Side-chain changes in a minibinder against FlgA

The target, the flagellar basal body P-ring formation protein FlgA from Acidocella: MRFLAFIMLVCWPLAAQAQTKQDPQAVAKAVQQAAQNLAPPGASVSLGPVKGAAYMPACTVPLTVTLSGTAPYEQAAAQCTSPQWTLYVTVTLAQSEAVVVAAKPVNAGQTITAADLMVKQLPVQSFAGRQVFSNPTQIEGASALMSLGTGMIITQNDVQSPLVVKAGQLVTVHVYSGGVELSLDAVADQPGHVGDTILLTNHSSGRRFSAQVTATGVVVRLD

The starting minibinder: MTFEIEYDRPPDSDDENARIRGRLTITLDSGRTFTYPVIIIKKHPPNAFAQFERMVRAGIGPADD

Predicted starting complex, target first:
Amino acid sequence: MRFLAFIMLVCWPLAAQAQTKQDPQAVAKAVQQAAQNLAPPGASVSLGPVKGAAYMPACTVPLTVTLSGTAPYEQAAAQCTSPQWTLYVTVTLAQSEAVVVAAKPVNAGQTITAADLMVKQLPVQSFAGRQVFSNPTQIEGASALMSLGTGMIITQNDVQSPLVVKAGQLVTVHVYSGGVELSLDAVADQPGHVGDTILLTNHSSGRRFSAQVTATGVVVRLD
Amino acid sequence: MTFEIEYDRPPDSDDENARIRGRLTITLDSGRTFTYPVIIIKKHPPNAFAQFERMVRAGIGPADD
């Protein structure tokens, strides 16, 4: 009896163990921690979806996370060095700040009082790129340039700084230079609000000069 | 031009940072005079006329036409 030895090529299934894939929650945790460490105190970190982790072999070393962009919208690069891969995760840094809003309706042209204002804690992204106020005292006594509705965020474009000097008004101007203060009388050639630089005419000499309007009066500094 | 200061009181030597009130008279080359209230920090009196001249040159004080 001759037995023919059949050489069976046993194809051992090479895929008997599925390659362990990256847990997306581990990526999210690493990104969350990195973003939280870079965030200002009191900021909240929100992550976009972790896409593509299921296509990556599991990282065998701690993930390296780098952030790029500007708050509130940033991108995290979650990098593995063994094996090498990179995943990108969107990161939103939400920070709340004090913002002055209208407490009640204010008509255009009205002087804003403390009773017209309130402070709300608002997410920075809700007013990003707008020049808002953080303290009601910054705009108490200002004029509304437009109607302000209840709850409206008040921006620099919605108000005019307090009027300190009227055109044609005789004012005392204080001139400071090197430990010397000179006081002179001048006629304002134009209206002056706090922060303005205006032209005035020296009352005694008739010469014109520029001065800065402050909350307490009109000044020139030559320091 | 010339500058003359009349102090409301004699400068006090006890405090170098004392604020001393006075009156500045500016006499232009034309003979015209102008008088302004001034305050001077005591330790700077030798420098005071240079500062007033600087103010006039900056176009703030009086000048002849």
């Amino acid at each position: 009896m001759r037995f023919l030895a059949f050489i069976m090529l046993v194809c051992w299934p090479l895929a008997a163990q599925a390659q362990t894939k990256q847990d997306p929650q581990a990526v999210a945790k690493a990104v969350q921690q990195a973003a939280q460490n870079l965030a200002p105190p009191g900021a909240s970190v929100s992550l976009g979806p972790v896409k593509g982790a299921a296509y990556m072999p599991a990282c065998t070393v701690p993930l390296t996370v780098t952030l790029s962009g500007t708050a509130p919208y940033e991108q995290a690069a979650a990098q593995c060095t063994s094996p090498q891969w990179t995943l990108y995760v969107t990161v939103t840094l939400a920070q709340s700040e004090a913002v002055v809003v209208a407490a009640k309706p204010v008509n255009a042209g009205q002087t804003i009082t403390a009773a017209d204002l309130m402070v709300k804690q608002l997410p920075v992204q809700s007013f990003a790129g707008r020049q808002v106020f953080s303290n009601p005292t910054q705009i108490e006594g200002a004029s509304a340039l437009m109607s302000l509705g209840t709850g409206m965020i008040i921006t620099q474009n919605d108000v005019q700084s307090p009027l300190v000097v009227k055109a044609g008004q005789l004012v005392t101007v204080h001139v400071y230079s090197g430990g010397v203060e000179l006081s002179l009388d001048a006629v304002a050639d134009q209206p002056g609000h706090v922060g303005d630089t205006i032209l005035l005419t020296n009352h005694s000499s008739g010469r014109r000069f520029s001065a800065q309007v402050t909350a307490t009066g009109v000044v020139v500094r030559l320091d | 031009m010339t500058f003359e200061i009349e102090y409301d009181r004699p400068p006090d030597s006890d405090d170098e940072n004392a604020r001393i009130r006075g009156r500045l008279t500016i006499t232009l080359d034309s003979g015209r005079t102008f008088t302004y209230p001034v305050i001077i920090i005591k330790k700077h009196p030798p420098n005071a006329f240079a500062q007033f001249e600087r103010m006039v040159r900056a176009g703030i004080g009086p000048a002849d036409d």

In the starting model, the binder's third strand paired with the target backbone at Gly179, Glu181 and Ser183. Its helix and the following loop covered a hydrophobic patch formed by the target's Val175, Val180, Leu182, Phe209, Val220 and Leu222, bordered by the polar Ser177, Asn202, Ser204, Ser205 and Arg207. Every structure described here, and every gain, loss or tie, was computed rather than measured.

The first mutant, His44Asp, was predicted to be helpful. This binder loop histidine had only grazed the target's Gly178 and Gly179, and the aspartate made no lasting contact, while the binder's Met55 lost its packing against Val180. The contacts did not explain the gain. Asp44 was carried forward in the running best.

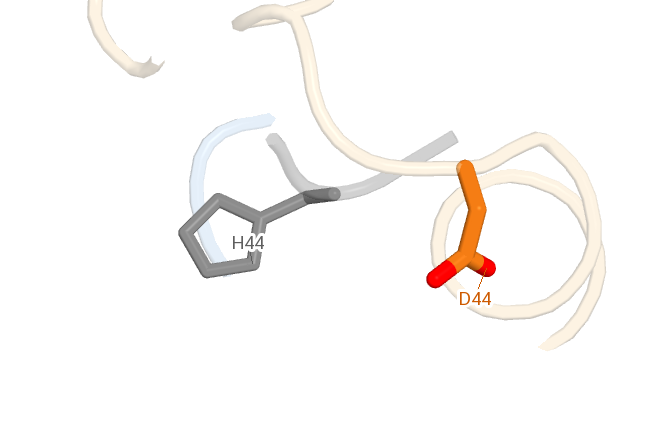
His44Asp, with the old binder overlaid on the new pose and the old side chain gray, the new one orange and no target residue (blue in other close-ups) near enough to draw. Throughout, dashed lines are the polar contacts of just the one model drawn; the text counts only contacts that most of the models share.

Leu24Val, in the binder's second strand, was predicted to be neutral. Both side chains only brushed the target's Leu182, so shortening this one probably cost little, although binder Met55 slipped off Ser177. Leu24 stayed.

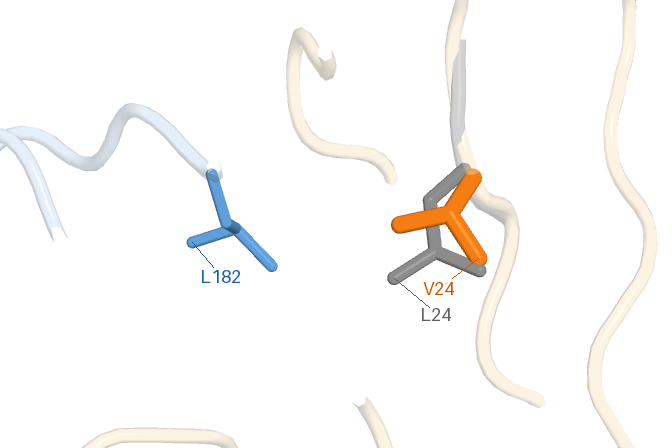
Leu24Val beside the target's Leu182.

Arg54Gln with Pro62Ala was expected to be a much weaker binder. From the helix, Arg54 had hydrogen-bonded to the target's Ser177 and the backbone of Leu222, and had lain against Leu222. The shorter glutamine hardly reached either. Alanine, like proline, only skimmed the target's Ser205 and Arg207, but binder Gly61 lost its backbone hydrogen bond to Arg207, and binder Phe52 left Leu182. Either change could have contributed, and neither was kept.

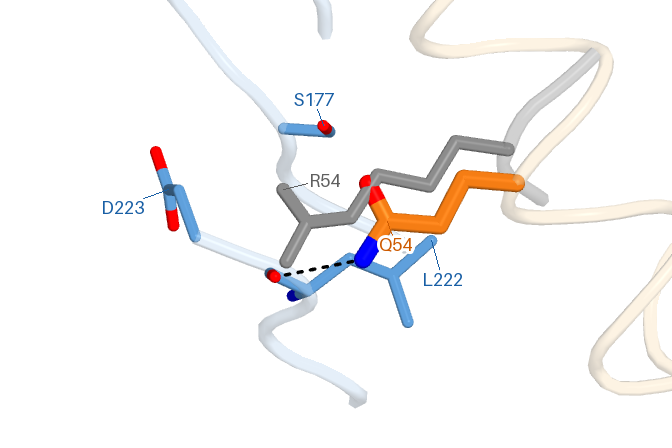
Arg54Gln with the target's Ser177, Leu222 and Asp223.

Pro37Ser was predicted to be harmless. Serine gave up the proline's packing against the target's Ser183 but retained the backbone hydrogen bond to it, which needs no particular side chain. Farther along the strand, binder Ile41 lost its bond to Gly179. With nothing gained, Pro37 remained.

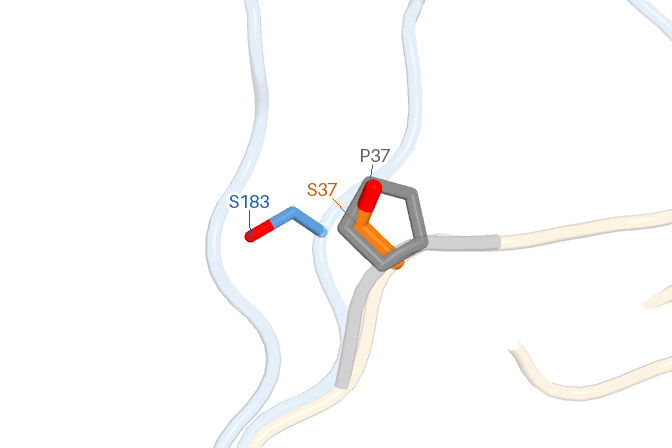
Pro37Ser next to the target's Ser183.

Pro37Leu with Phe52Tyr was far inferior by the score. The binder could not be placed reliably, so no new contacts could be read. Its Phe52 had rested on the target's Val180 and Leu182, where an added hydroxyl might have lacked a polar partner, but the leucine could also have been responsible. The pair was dropped.

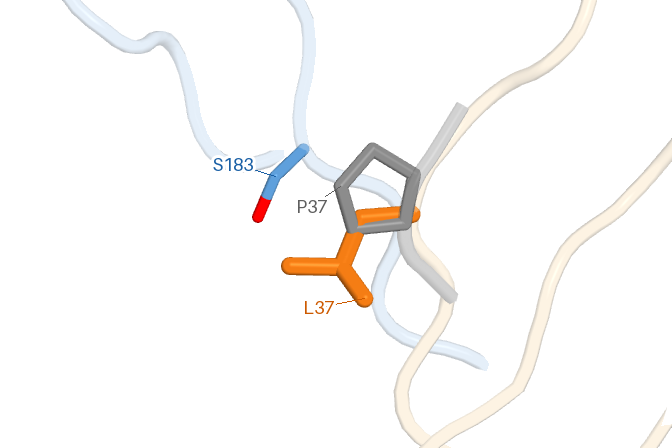
Pro37Leu and the target's Ser183.

Ile40Val, in the binder's pairing strand, was predicted to be neutral. In the running best the isoleucine just touched the target's Gly179, whereas valine settled against Val180. Both side chains are hydrophobic and beta-branched, which suits a strand and may explain the tie. Ile40 was retained.

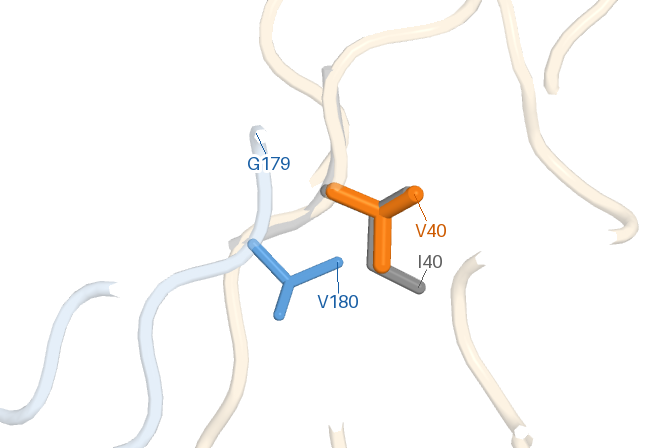
Ile40Val near the target's Gly179 and Val180.

Ile41Leu with Gln51Asn was predicted to be deleterious. Leucine preserved the isoleucine's backbone bond and packing with the target's Gly179. In the helix, asparagine still hydrogen-bonded to the target's Ser177, but lost the glutamine's packing against Ser177, Gly178 and Val180. The binder's Arg54 and Met55 also let go of Ser177, and its Tyr36 of Ser204, while its Pro45 gained contact with Val180. Shorter reach at position 51 was a plausible cause, though it was not tested alone. Neither change was adopted.

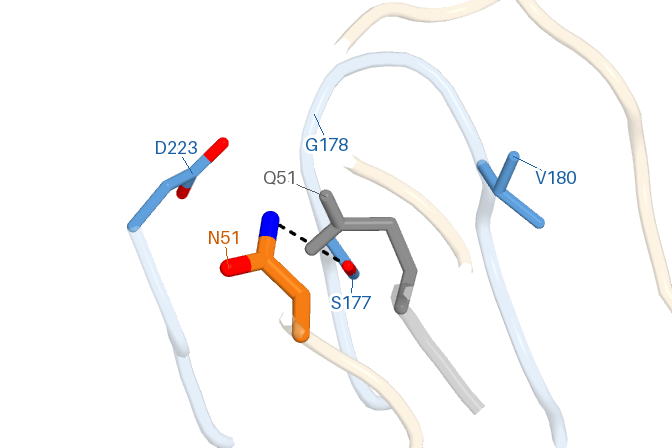
Gln51Asn among the target's Ser177, Gly178, Val180 and Asp223.

Gln51Glu was level with the running best by the score. Glutamate matches glutamine in length, and it reproduced both the hydrogen bond to the target's Ser177 and the packing against Ser177, Gly178 and Val180. Reach therefore seemed to matter more here than charge. Gln51 stayed.

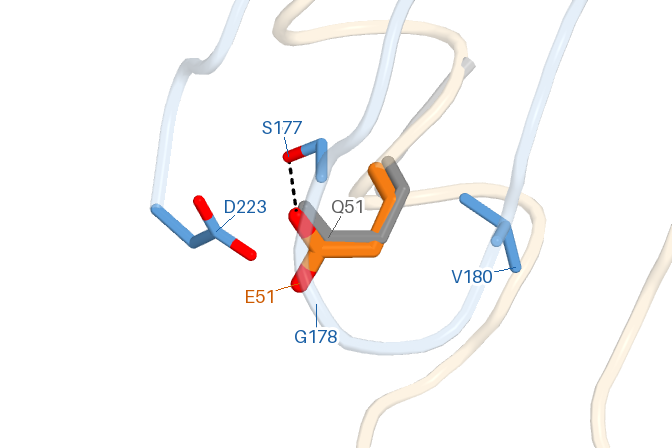
Gln51Glu with the target's Ser177, Gly178, Val180 and Asp223.

Tyr36His with Ile60Val was predicted to be very harmful. The binder's Tyr36 had covered the target's Leu182 and Leu184 and hydrogen-bonded to Ser204. Histidine kept only Leu182 of these, and bonded to the backbone of Ser183 instead. In the loop, valine retained the isoleucine's contacts with the target's Val175, Phe209 and Val220 and its backbone bond to Asn202, but fell short of Leu222. Binder Phe52 also lost Leu182, and Arg54 its bond to Ser177. Both smaller side chains covered less hydrophobic surface, a likely cost, and both were discarded.

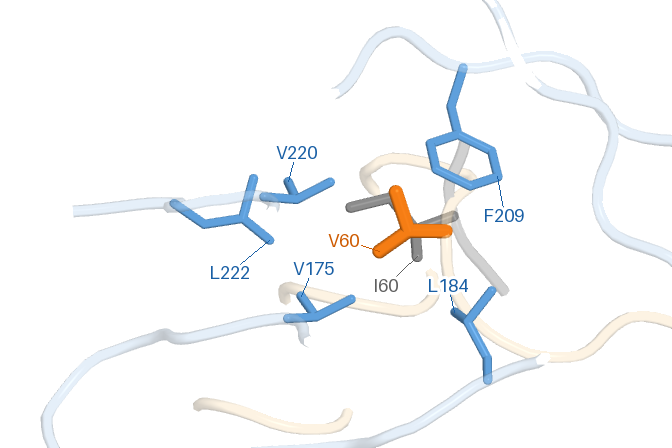
Ile60Val amid the target's Val175, Leu184, Phe209, Val220 and Leu222.

Tyr36Met was expected to bind far more weakly. Methionine still lay against the target's Leu182, but missed Leu184 and offered no hydroxyl for Ser204, and binder Ala58 lost contact with Leu222. This single change suggested that hydrophobicity alone was not enough: tyrosine has both a broad ring for the leucines and a polar tip for the edge of the patch. Tyr36 was kept.

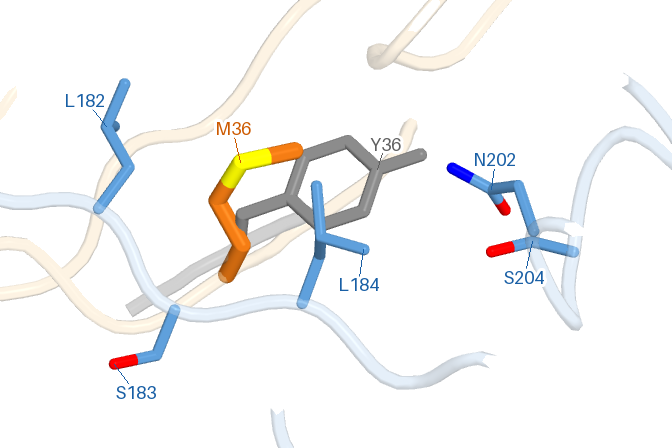
Tyr36Met with the target's Leu182, Ser183, Leu184, Asn202 and Ser204.

Pro37Leu with Gly61Glu was predicted to be strongly deleterious. No dependable model of the complex emerged, leaving the fate of the backbone bonds from these positions to the target's Ser183 and Arg207 unknown. A charge beside the hydrophobic patch might have been costly. However, both mutants that could not be placed shared Pro37Leu, so the glutamate could not be singled out. The running best stood.

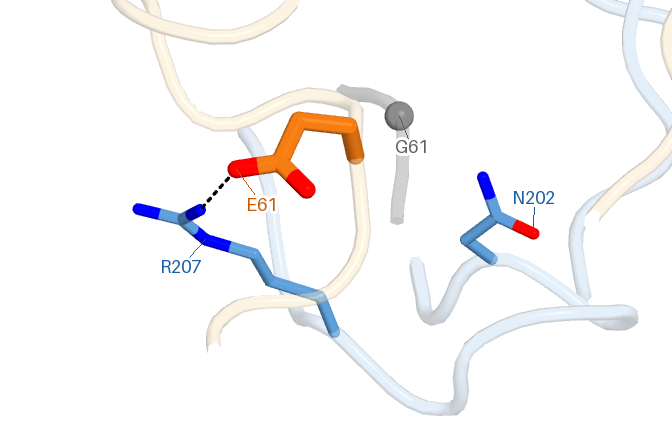
Gly61Glu near the target's Asn202 and Arg207.

Pro62Ser was inferior by the score. Both residues made only glancing contact with the target's Ser205 and Arg207, yet the binder's Val56 and Gly61 lost their backbone bonds to Arg207, and its Ile41 the bond to Gly179. The Gly61 bond had also vanished in the mutant carrying Ala62, suggesting that proline's rigid ring held the loop in position. Pro62 remained.

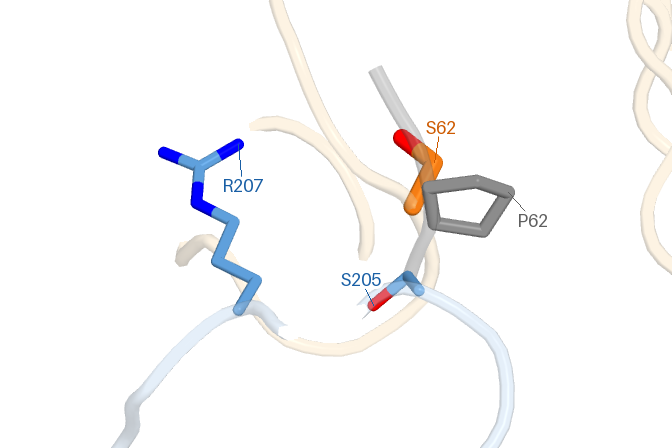
Pro62Ser beside the target's Ser205 and Arg207.

Asp14Pro with Gly61Leu was predicted to be beneficial. Binder position 14, in a loop, had no persistent target contact before or after. Leu61 kept the glycine's backbone bond to the target's Arg207 and added packing against Leu182, and the neighboring Pro62 now rested on Ser205. In exchange, binder Ile41 lost its bond to Gly179, and Met55 lost Ser177 and Leu222. Extra hydrophobic cover from the leucine was an appealing explanation, but Pro14 might have helped by stiffening its loop. Both changes joined the running best.

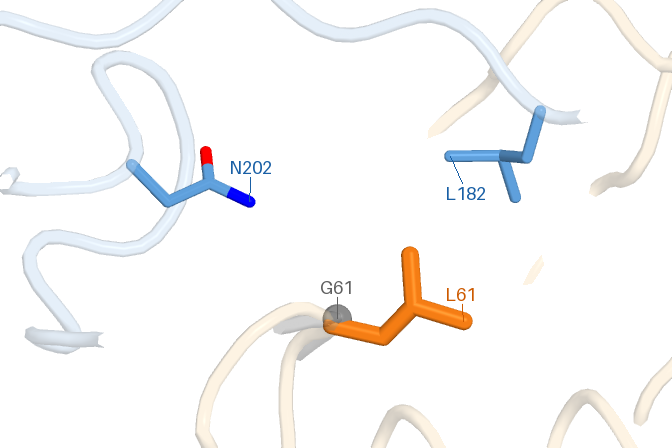
Gly61Leu with the target's Leu182 and Asn202.

Ile39Arg with Ala48Ser was predicted to be neutral. Arginine maintained the backbone bond to the target's Glu181 and added packing and a salt bridge with it, while binder Ile41 regained its bond to Gly179. Serine, like alanine, scarcely met the target's Val180. The new ion pair may have added little because water competes for such charges, or the serine may have offset it. Neither change was taken up.

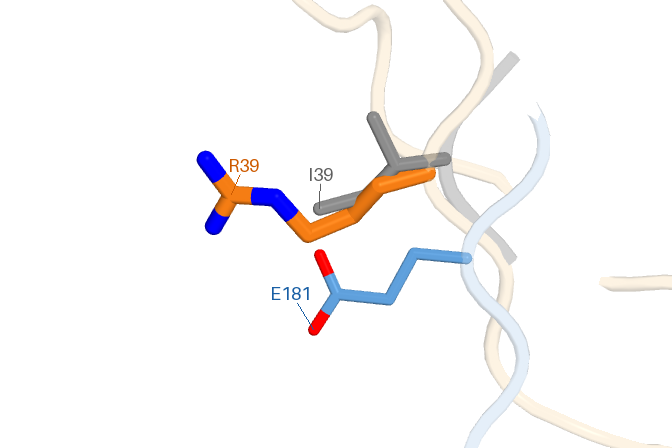
Ile39Arg alongside the target's Glu181.

Leu24Ile with Pro37Ile was predicted to be harmless. Ile24 remained at the fringe of the target's Leu182, and Ile37 kept the backbone bond to Ser183. Position 37 thus accepted both serine and isoleucine, so bulk alone seemed a poor explanation for the losses involving leucine. The running best was unchanged.

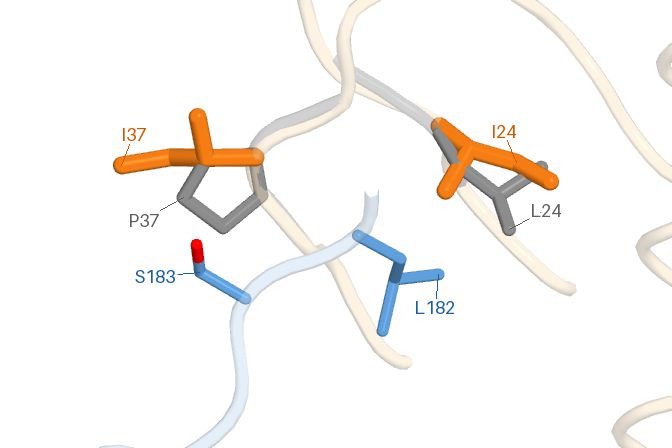
Pro37Ile and Leu24Ile with the target's Leu182 and Ser183.

The best design overall carried Asp14Pro, His44Asp and Gly61Leu. It had a confidently modelled interface and was expected to be a much stronger binder than the start.

Its sequence: MTFEIEYDRPPDSPDENARIRGRLTITLDSGRTFTYPVIIIKKDPPNAFAQFERMVRAGILPADD

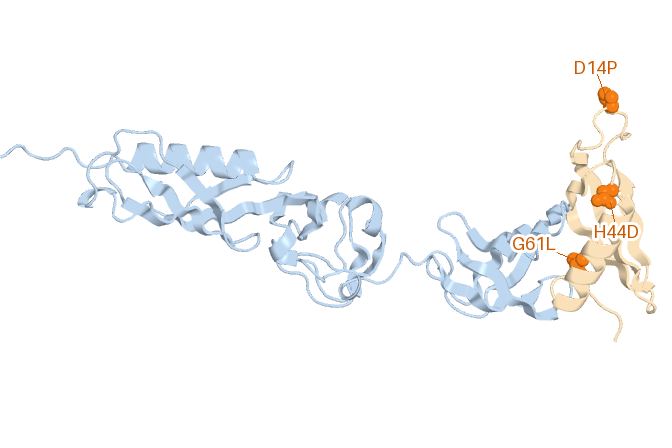
The final complex, with the target pale blue, the binder pale orange and the side chains that differ from the start as orange spheres.

For this target, the predictions favored a binder strand paired with FlgA's Glu181 and Ser183, with some freedom of side chain at binder positions 37, 39 and 40. They favored tyrosine at 36, spanning the target's leucines and polar rim, and hydrophobic cover of the patch from the binder's Phe52, Met55, Ile60 and Leu61. Toward the target's Ser177, the preferred models had glutamine or glutamate at 51 and arginine at 54, while proline at 62 appeared to support the loop's bonds to Arg207.

The predictions argued against methionine at 36 and serine at 62. Less certainly, because these came only in pairs, they disfavored histidine at 36, shorter side chains at 51, 54 and 60, leucine at 37, tyrosine at 52 and glutamate at 61.